# Side-chain choices in a minibinder against molybdopterin-guanine dinucleotide biosynthesis protein B

Target sequence: MLVVGFTGHSGSGKTTLIEKVLEALISRDRKVSAIKSSHHGTDIDVPGKDSYRFRQAGAQEVVLVSDQRWALMRETEEPVSLKEILSRLSPVDIVLVEGYKSEENIPHILVHRKDAGLQAPVLTSSVVAVATDDDSLALPEGIAKLDVNNPVAVANFVVSLKANRDHL

Starting binder sequence: GLSGAELSEDSETRRKYDIDELQDQIDEAHERKMEQLKEAEENGDSEAEKEAIRQAFKAEVYAKLAQLRALGADELVRQYLVYHGL

Backbone model:
Amino acid sequence: MLVVGFTGHSGSGKTTLIEKVLEALISRDRKVSAIKSSHHGTDIDVPGKDSYRFRQAGAQEVVLVSDQRWALMRETEEPVSLKEILSRLSPVDIVLVEGYKSEENIPHILVHRKDAGLQAPVLTSSVVAVATDDDSLALPEGIAKLDVNNPVAVANFVVSLKANRDHL
Amino acid sequence: GLSGAELSEDSETRRKYDIDELQDQIDEAHERKMEQLKEAEENGDSEAEKEAIRQAFKAEVYAKLAQLRALGADELVRQYLVYHGL
């Protein structure tokens, strides 16, 4: 199983690129799952709905079930590691991760757009590629330069990566 | 130091989360600066007012970098200083 992270600042189009890469991978018969890590204050339920009301009343876990899908929401007092989240997933070929920027045990693709006003992308040791619209962006050796506007090329790069779940 | 891998796993998860949050806060501060400068330009604000916006951004970034350094993220601090011309 391959786990790949996507990093980049707000406004870089990270989520849009991940969505298009996911579509490209699915069209190639890959089983793909996604993880999104959000900052504090992010609620995944809707105020006024039953699941929200149960959580506000103090439920430790709320399960919402339908004939098409189900979801579990668990309250936590501490951050949950990527390793723990991965252990709860059903087996798939590829997991795309938005967030977990400091996770060193997975390759990251940094999403960069020239018009975001940053001088150059911040590169951690886990960054293996930068998906950018800036043809002039200079990158160190060993970091691939990808076209952020070409999700198929990014998907091709993703499938070229070695399986890595056992290294978490 | 701390004992064993047990303490390092939970502490490391919290540390990585805090580092990630600080990075996002720096990015959000940068976006806020860019929006404020755009509005200042559209409103015809003075260069002194625009400089105040830049200085508020620098102060916020330095505070976040100090927190990153306290978390042992020295390489990230170095890169952020270079990238923002600080």

The target is molybdopterin-guanine dinucleotide biosynthesis protein B from Sutterellaceae, and the site is made almost entirely of loops. Helix 1 of the 86-residue minibinder runs past the target's Glu78 and Pro79, along Tyr100 to Glu103 and the pair His39 and His40, and on to His9, Ser10 and Leu118. Helix 3 meets the target's largely nonpolar stretch from Ala120 to Leu123.

All structures and changes in binding described here come from computation, not experiment. Each step makes one or more swaps in the reference, the best design so far, and is judged against it. The starting binder is the first reference.

## Helix 1 and the charged loops

Step 1 makes the swap R14F, and the variant is predicted to bind worse. In the reference, the binder's Arg14 forms a salt bridge with target Glu78 and rests against Pro79. The variant cannot be placed reliably, so its contacts are unknown. A phenyl ring could suit a proline but cannot pair with a carboxylate, which suggests that the charge matters.

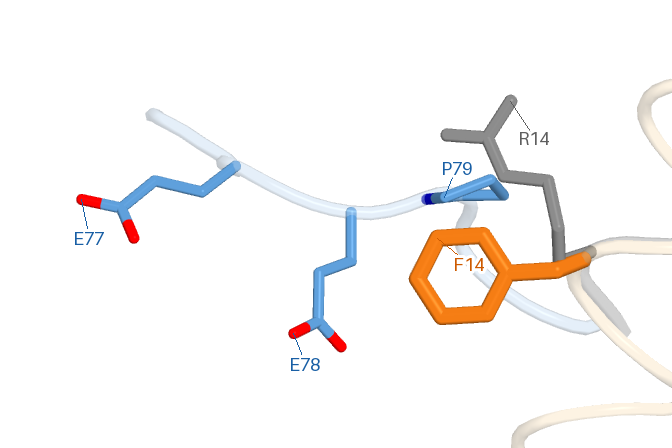
R14F beside target Glu77, Glu78 and Pro79, with the old side chain in gray, the new one in orange and target residues in blue. The close-ups each come from a single predicted structure, whose polar contacts are dashed; the text counts only contacts that most of the models share.

Step 2, D24T, gives a predicted loss. The binder's Asp24 links two target loops, through a hydrogen bond to His39 and a salt bridge to Lys101. The threonine's position is uncertain. Its hydroxyl can form hydrogen bonds, but a neutral side chain cannot replace the salt bridge, and this is the likely cost.

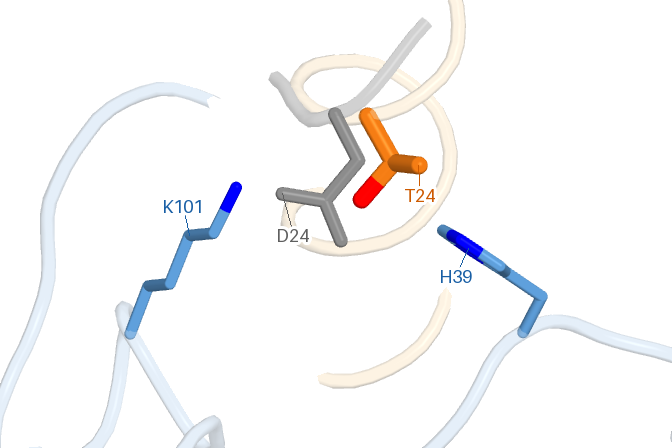
D24T with target His39 and Lys101.

Step 3 combines Q25M/V82Q, on helices 1 and 3, and is predicted to be tolerated, with no clear change. Both binder positions are peripheral. Residue 25 only grazes target His40 as either glutamine or methionine, while Val82 brushes target Gln119 and Gln82 finds no lasting partner. Other contacts shift in both directions, and neither swap is kept.

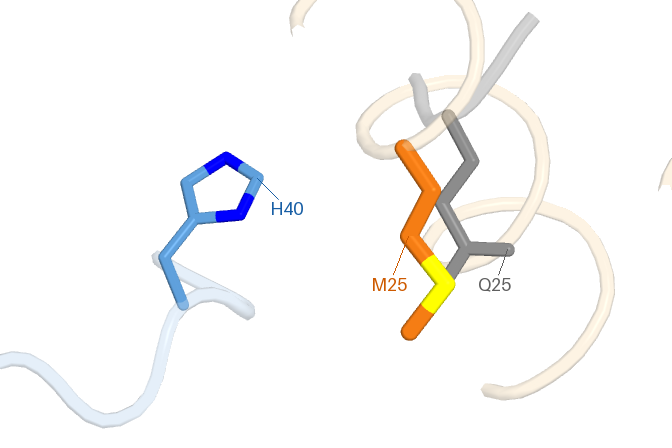
Q25M beside target His40.

In step 4, D20L/E21R is predicted to bind far worse. The binder's Asp20 sits against target Tyr100 and Lys101, and hydrogen-bonds to the backbone of Lys101 and Ser102 as well as to the Ser102 side chain. Its neighbour Glu21 lies against target His39 and His40. No dependable model of the variant complex emerges. A leucine side chain cannot make the aspartate's hydrogen bonds, a plausible cause, although the effects of the swaps cannot be separated.

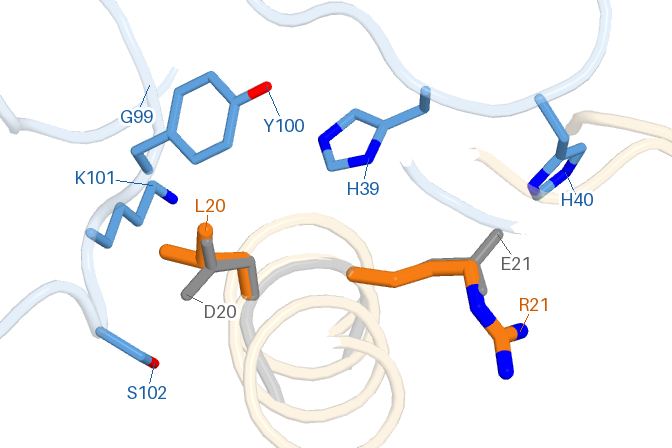
D20L/E21R laid onto the earlier design's pose, with target His39, His40 and Gly99 to Ser102.

Step 5 tries D20S/Q23R, with a large predicted loss. The binder's Gln23 only skims target Lys101 and Ser102, whereas Asp20 is bonded to both. How the variant sits is unclear. Serine may be too short, or lack the charge, to stand in for aspartate, and the new arginine may also repel target Lys101.

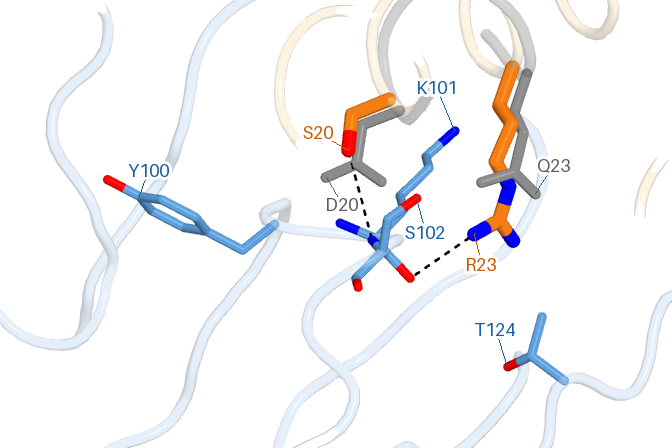
D20S/Q23R near target Tyr100, Lys101, Ser102 and Thr124.

## The target loop from Leu118 to Leu123

The swap in step 6, Q79M, is expected to hurt. Gln79, on binder helix 3, lies against target Val122 and Leu123 and hydrogen-bonds to the Leu123 backbone. Methionine looks a natural match for such nonpolar neighbours, but its side chain offers no comparable hydrogen bond. With the variant's placement unresolved, that missing bond is only a likely explanation.

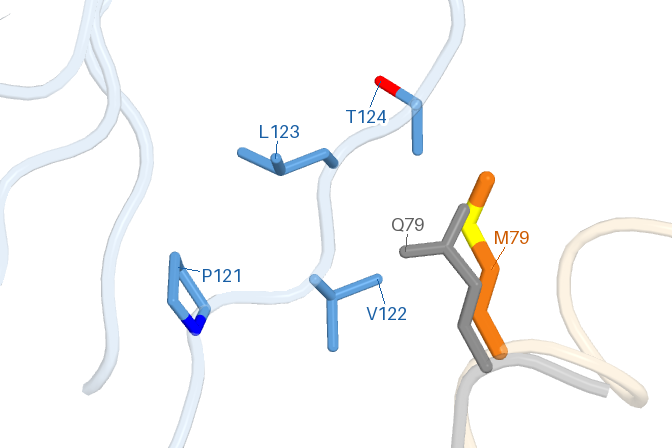
Q79M alongside target Pro121 to Thr124.

Step 7, H30M, leaves predicted binding about the same. Histidine and methionine at this helix 1 position both lean on target Leu118, so that contact does not seem to need a ring. Binder Asp27 gains contact with target Gln119, while binder Glu31 fits less closely against target Ser10. The reference retains His30.

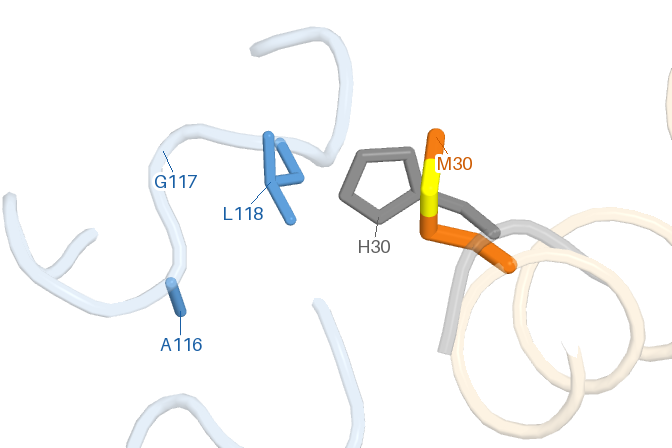
H30M with target Ala116, Gly117 and Leu118.

## Around target Lys101 and Val122

Step 8 introduces D24L, which is predicted to be severely damaging. Leucine can reproduce neither the hydrogen bond from binder Asp24 to target His39 nor its salt bridge to Lys101, and the new contacts cannot be assigned. The loss exceeds that with threonine, suggesting an order of preference at this polar spot: acidic, then small and polar, then bulky and nonpolar.

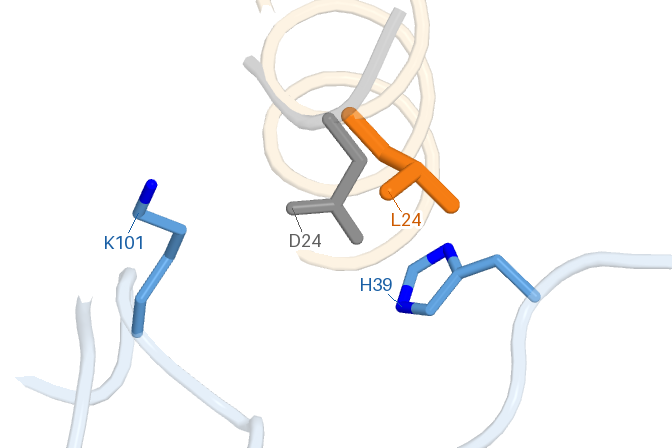
D24L with target His39 and Lys101.

With K16Y, step 9 brings a large predicted loss. Lys16 of binder helix 1 lies along target Ser102 and pairs its charge with Glu103. The model gives no trustworthy position for tyrosine. Removing the salt bridge probably contributes, and a rigid ring may fit poorly where a flexible chain lay.

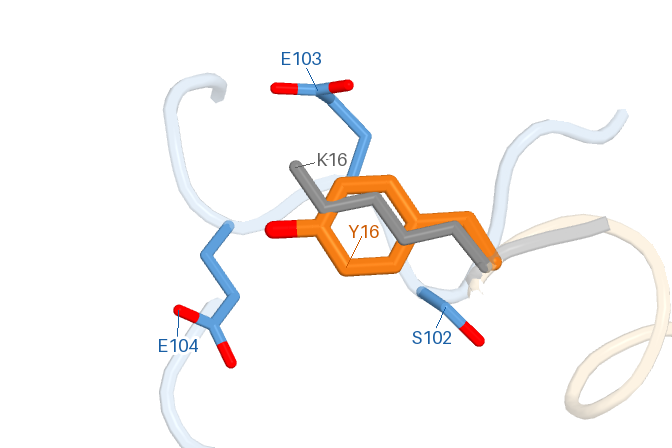
K16Y beside target Ser102, Glu103 and Glu104.

Step 10, Y80F, is predicted to be neutral. Either ring on binder helix 3 touches target Val122, so the tyrosine hydroxyl appears to add little. The swap is not carried forward.

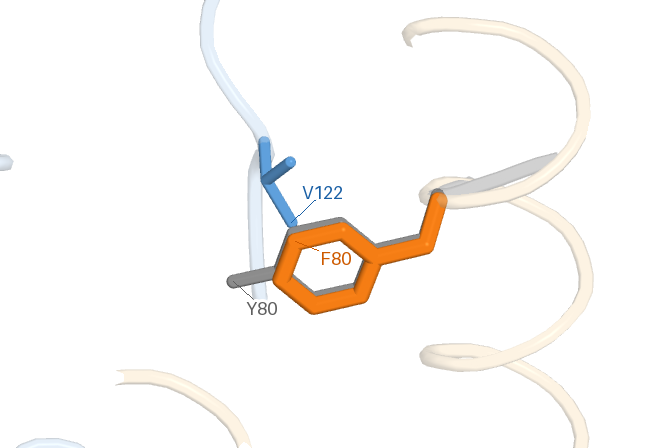
Y80F next to target Val122.

Step 11 pairs D20T/H30N, and the variant is predicted to bind worse. At stake are the hydrogen bonds from binder Asp20 to target Lys101 and Ser102, and the contact of binder His30 with target Leu118. The new arrangement is uncertain, and either swap could contribute. Still, every variant lacking Asp20 fares worse, which points to the aspartate without isolating it.

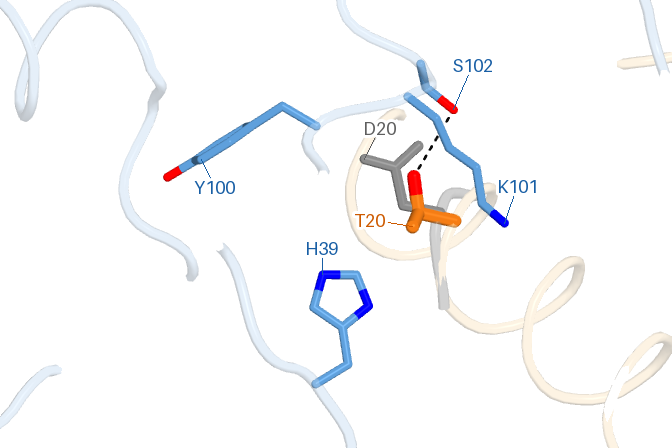
D20T among target His39, Tyr100, Lys101 and Ser102.

## Along the face of helix 1

Step 12 reverses a charge with E21K, and the variant is predicted to bind better. Binder Glu21 touches target His39 and His40, whereas Lys21 touches only His39, so the contacts do not explain the gain. One possibility is that lysine eases the crowding of negative charge beside the binder's Asp20 and Asp24. Arginine here accompanied a loss in step 4, but removing Asp20 could have masked any benefit. The E21K variant becomes the reference.

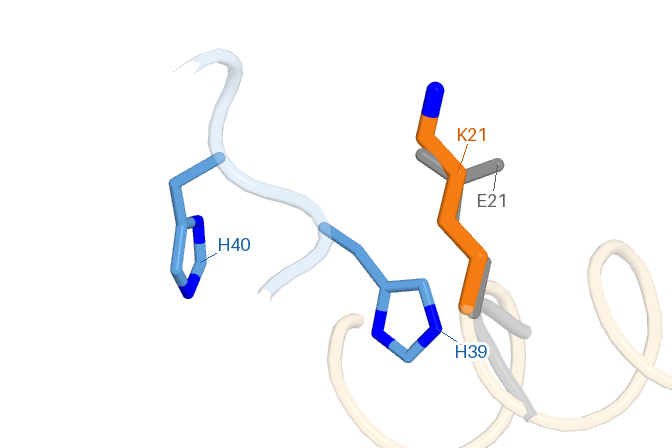
E21K beside target His39 and His40.

Step 13 adds Q23M, a swap predicted to be damaging. Binder Gln23 now rests against target Lys101, and methionine keeps that contact while also reaching Val122. Binder His30 and Leu76 gain contacts too. However, binder Asp27 loses its salt bridge to target Lys101, and binder Gln79 and Tyr80 lose their hold on Val122. The added nonpolar contact seems to displace more useful interactions, and Gln23 stays.

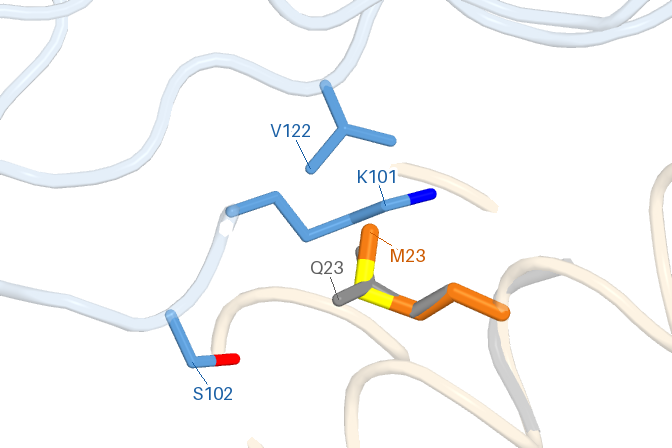
Q23M with target Lys101, Ser102 and Val122.

In step 14, T13N/E31S makes little predicted difference. Binder Thr13 touches target Pro79 and Ser81, while Asn13 stays against Ser81 and hydrogen-bonds to the Pro79 backbone. Farther along the helix, Glu31 hydrogen-bonds to target Ser10 and the Gly11 backbone, but the shorter Ser31 scarcely reaches Ser10. The effects may cancel, or both may be small. The reference is unchanged.

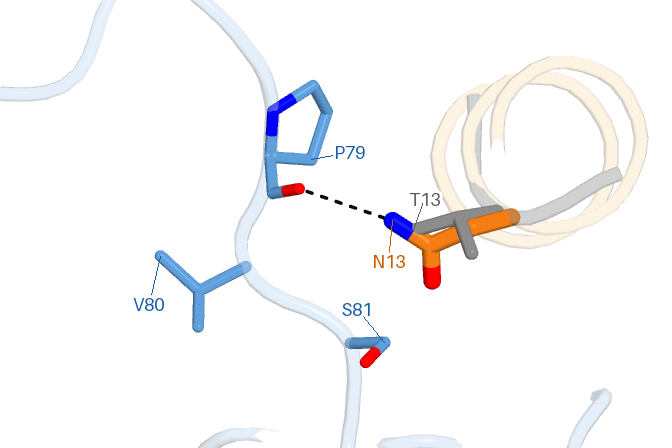
T13N near target Pro79, Val80 and Ser81.

## Helix 3 and its facing loop

Step 15, D10R/Y80T, yields a predicted gain. Position 10, on binder helix 1, has no persistent target contact as either aspartate or arginine. On helix 3, Thr80 retains only a trace of the tyrosine's contact with target Val122. Elsewhere, binder His30 gains a hydrogen bond to target Asp115. The smaller residue might let the binder settle differently, or the arginine might improve long-range attraction to acidic target loops. Neither swap can be credited alone, and both join the reference.

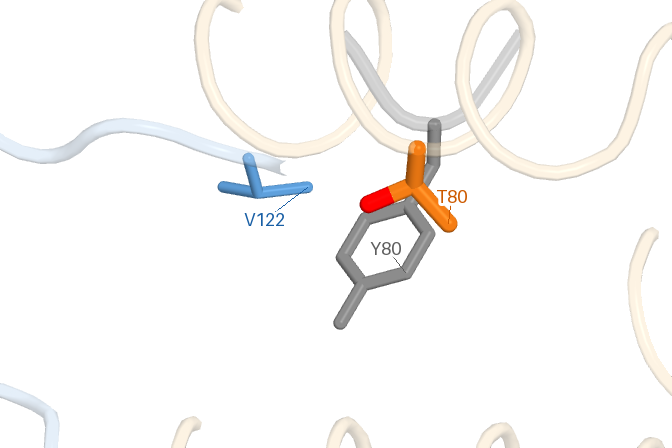
Y80T next to target Val122.

Step 16 makes Y83Q, which is predicted to be advantageous. Binder Tyr83 lies against target Leu118, Ala120, Pro121 and Val122, with a main-chain hydrogen bond to the Gln119 backbone. Gln83 preserves all of this except the Pro121 contact and adds a hydrogen bond to the Ala120 backbone. Loops often leave backbone groups free to pair with an amide, so this bond plausibly contributes. Meanwhile, binder His30 trades target Asp115 for the Ala116 backbone, binder Gln79 gains contact with target Leu123, and binder Asp27 leaves target His9. The swap is kept.

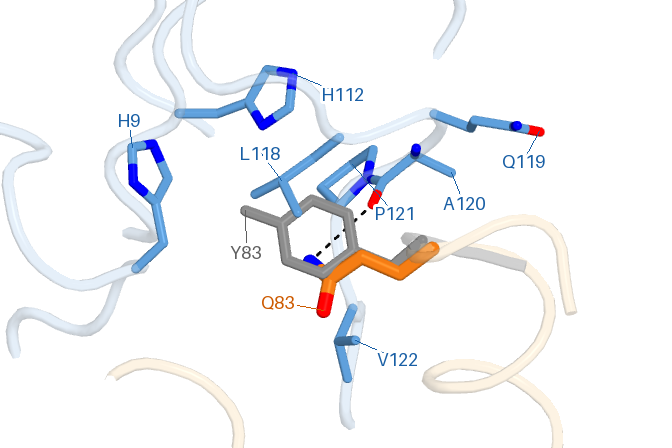
Y83Q with target His9, His112 and Leu118 to Val122.

## The interface as a whole

The best design carries D10R/E21K/Y80T/Y83Q. It is predicted to bind far better than the start, and its interface is modelled with confidence.

Final binder sequence: GLSGAELSERSETRRKYDIDKLQDQIDEAHERKMEQLKEAEENGDSEAEKEAIRQAFKAEVYAKLAQLRALGADELVRQTLVQHGL

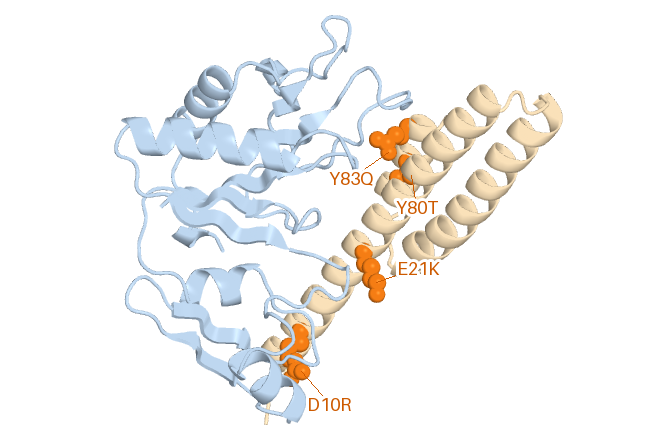
The final complex, with the target in pale blue, the binder in pale orange and side chains that differ from the start as orange spheres.

The predictions favor a polar helix 1 with precisely placed charges. Its centre needs acidic side chains: Asp20 for the backbone of target Lys101 and Ser102, and Asp24 for target His39 and Lys101, with binder Asp27 also pairing with that lysine. Basic residues at binder positions 14 and 16 answer target Glu78 and Glu103, and lysine is preferred to glutamate at 21.

On helix 3, the predictions favor glutamines at 79 and 83, which lie against the target's nonpolar side chains while bonding to its backbone. Binder position 80 need not be aromatic, at least alongside Arg10, and position 30 accepts methionine. The swaps to avoid put hydrophobic or aromatic side chains at binder positions 14, 16, 23, 24 or 79, and probably include any replacement of Asp20.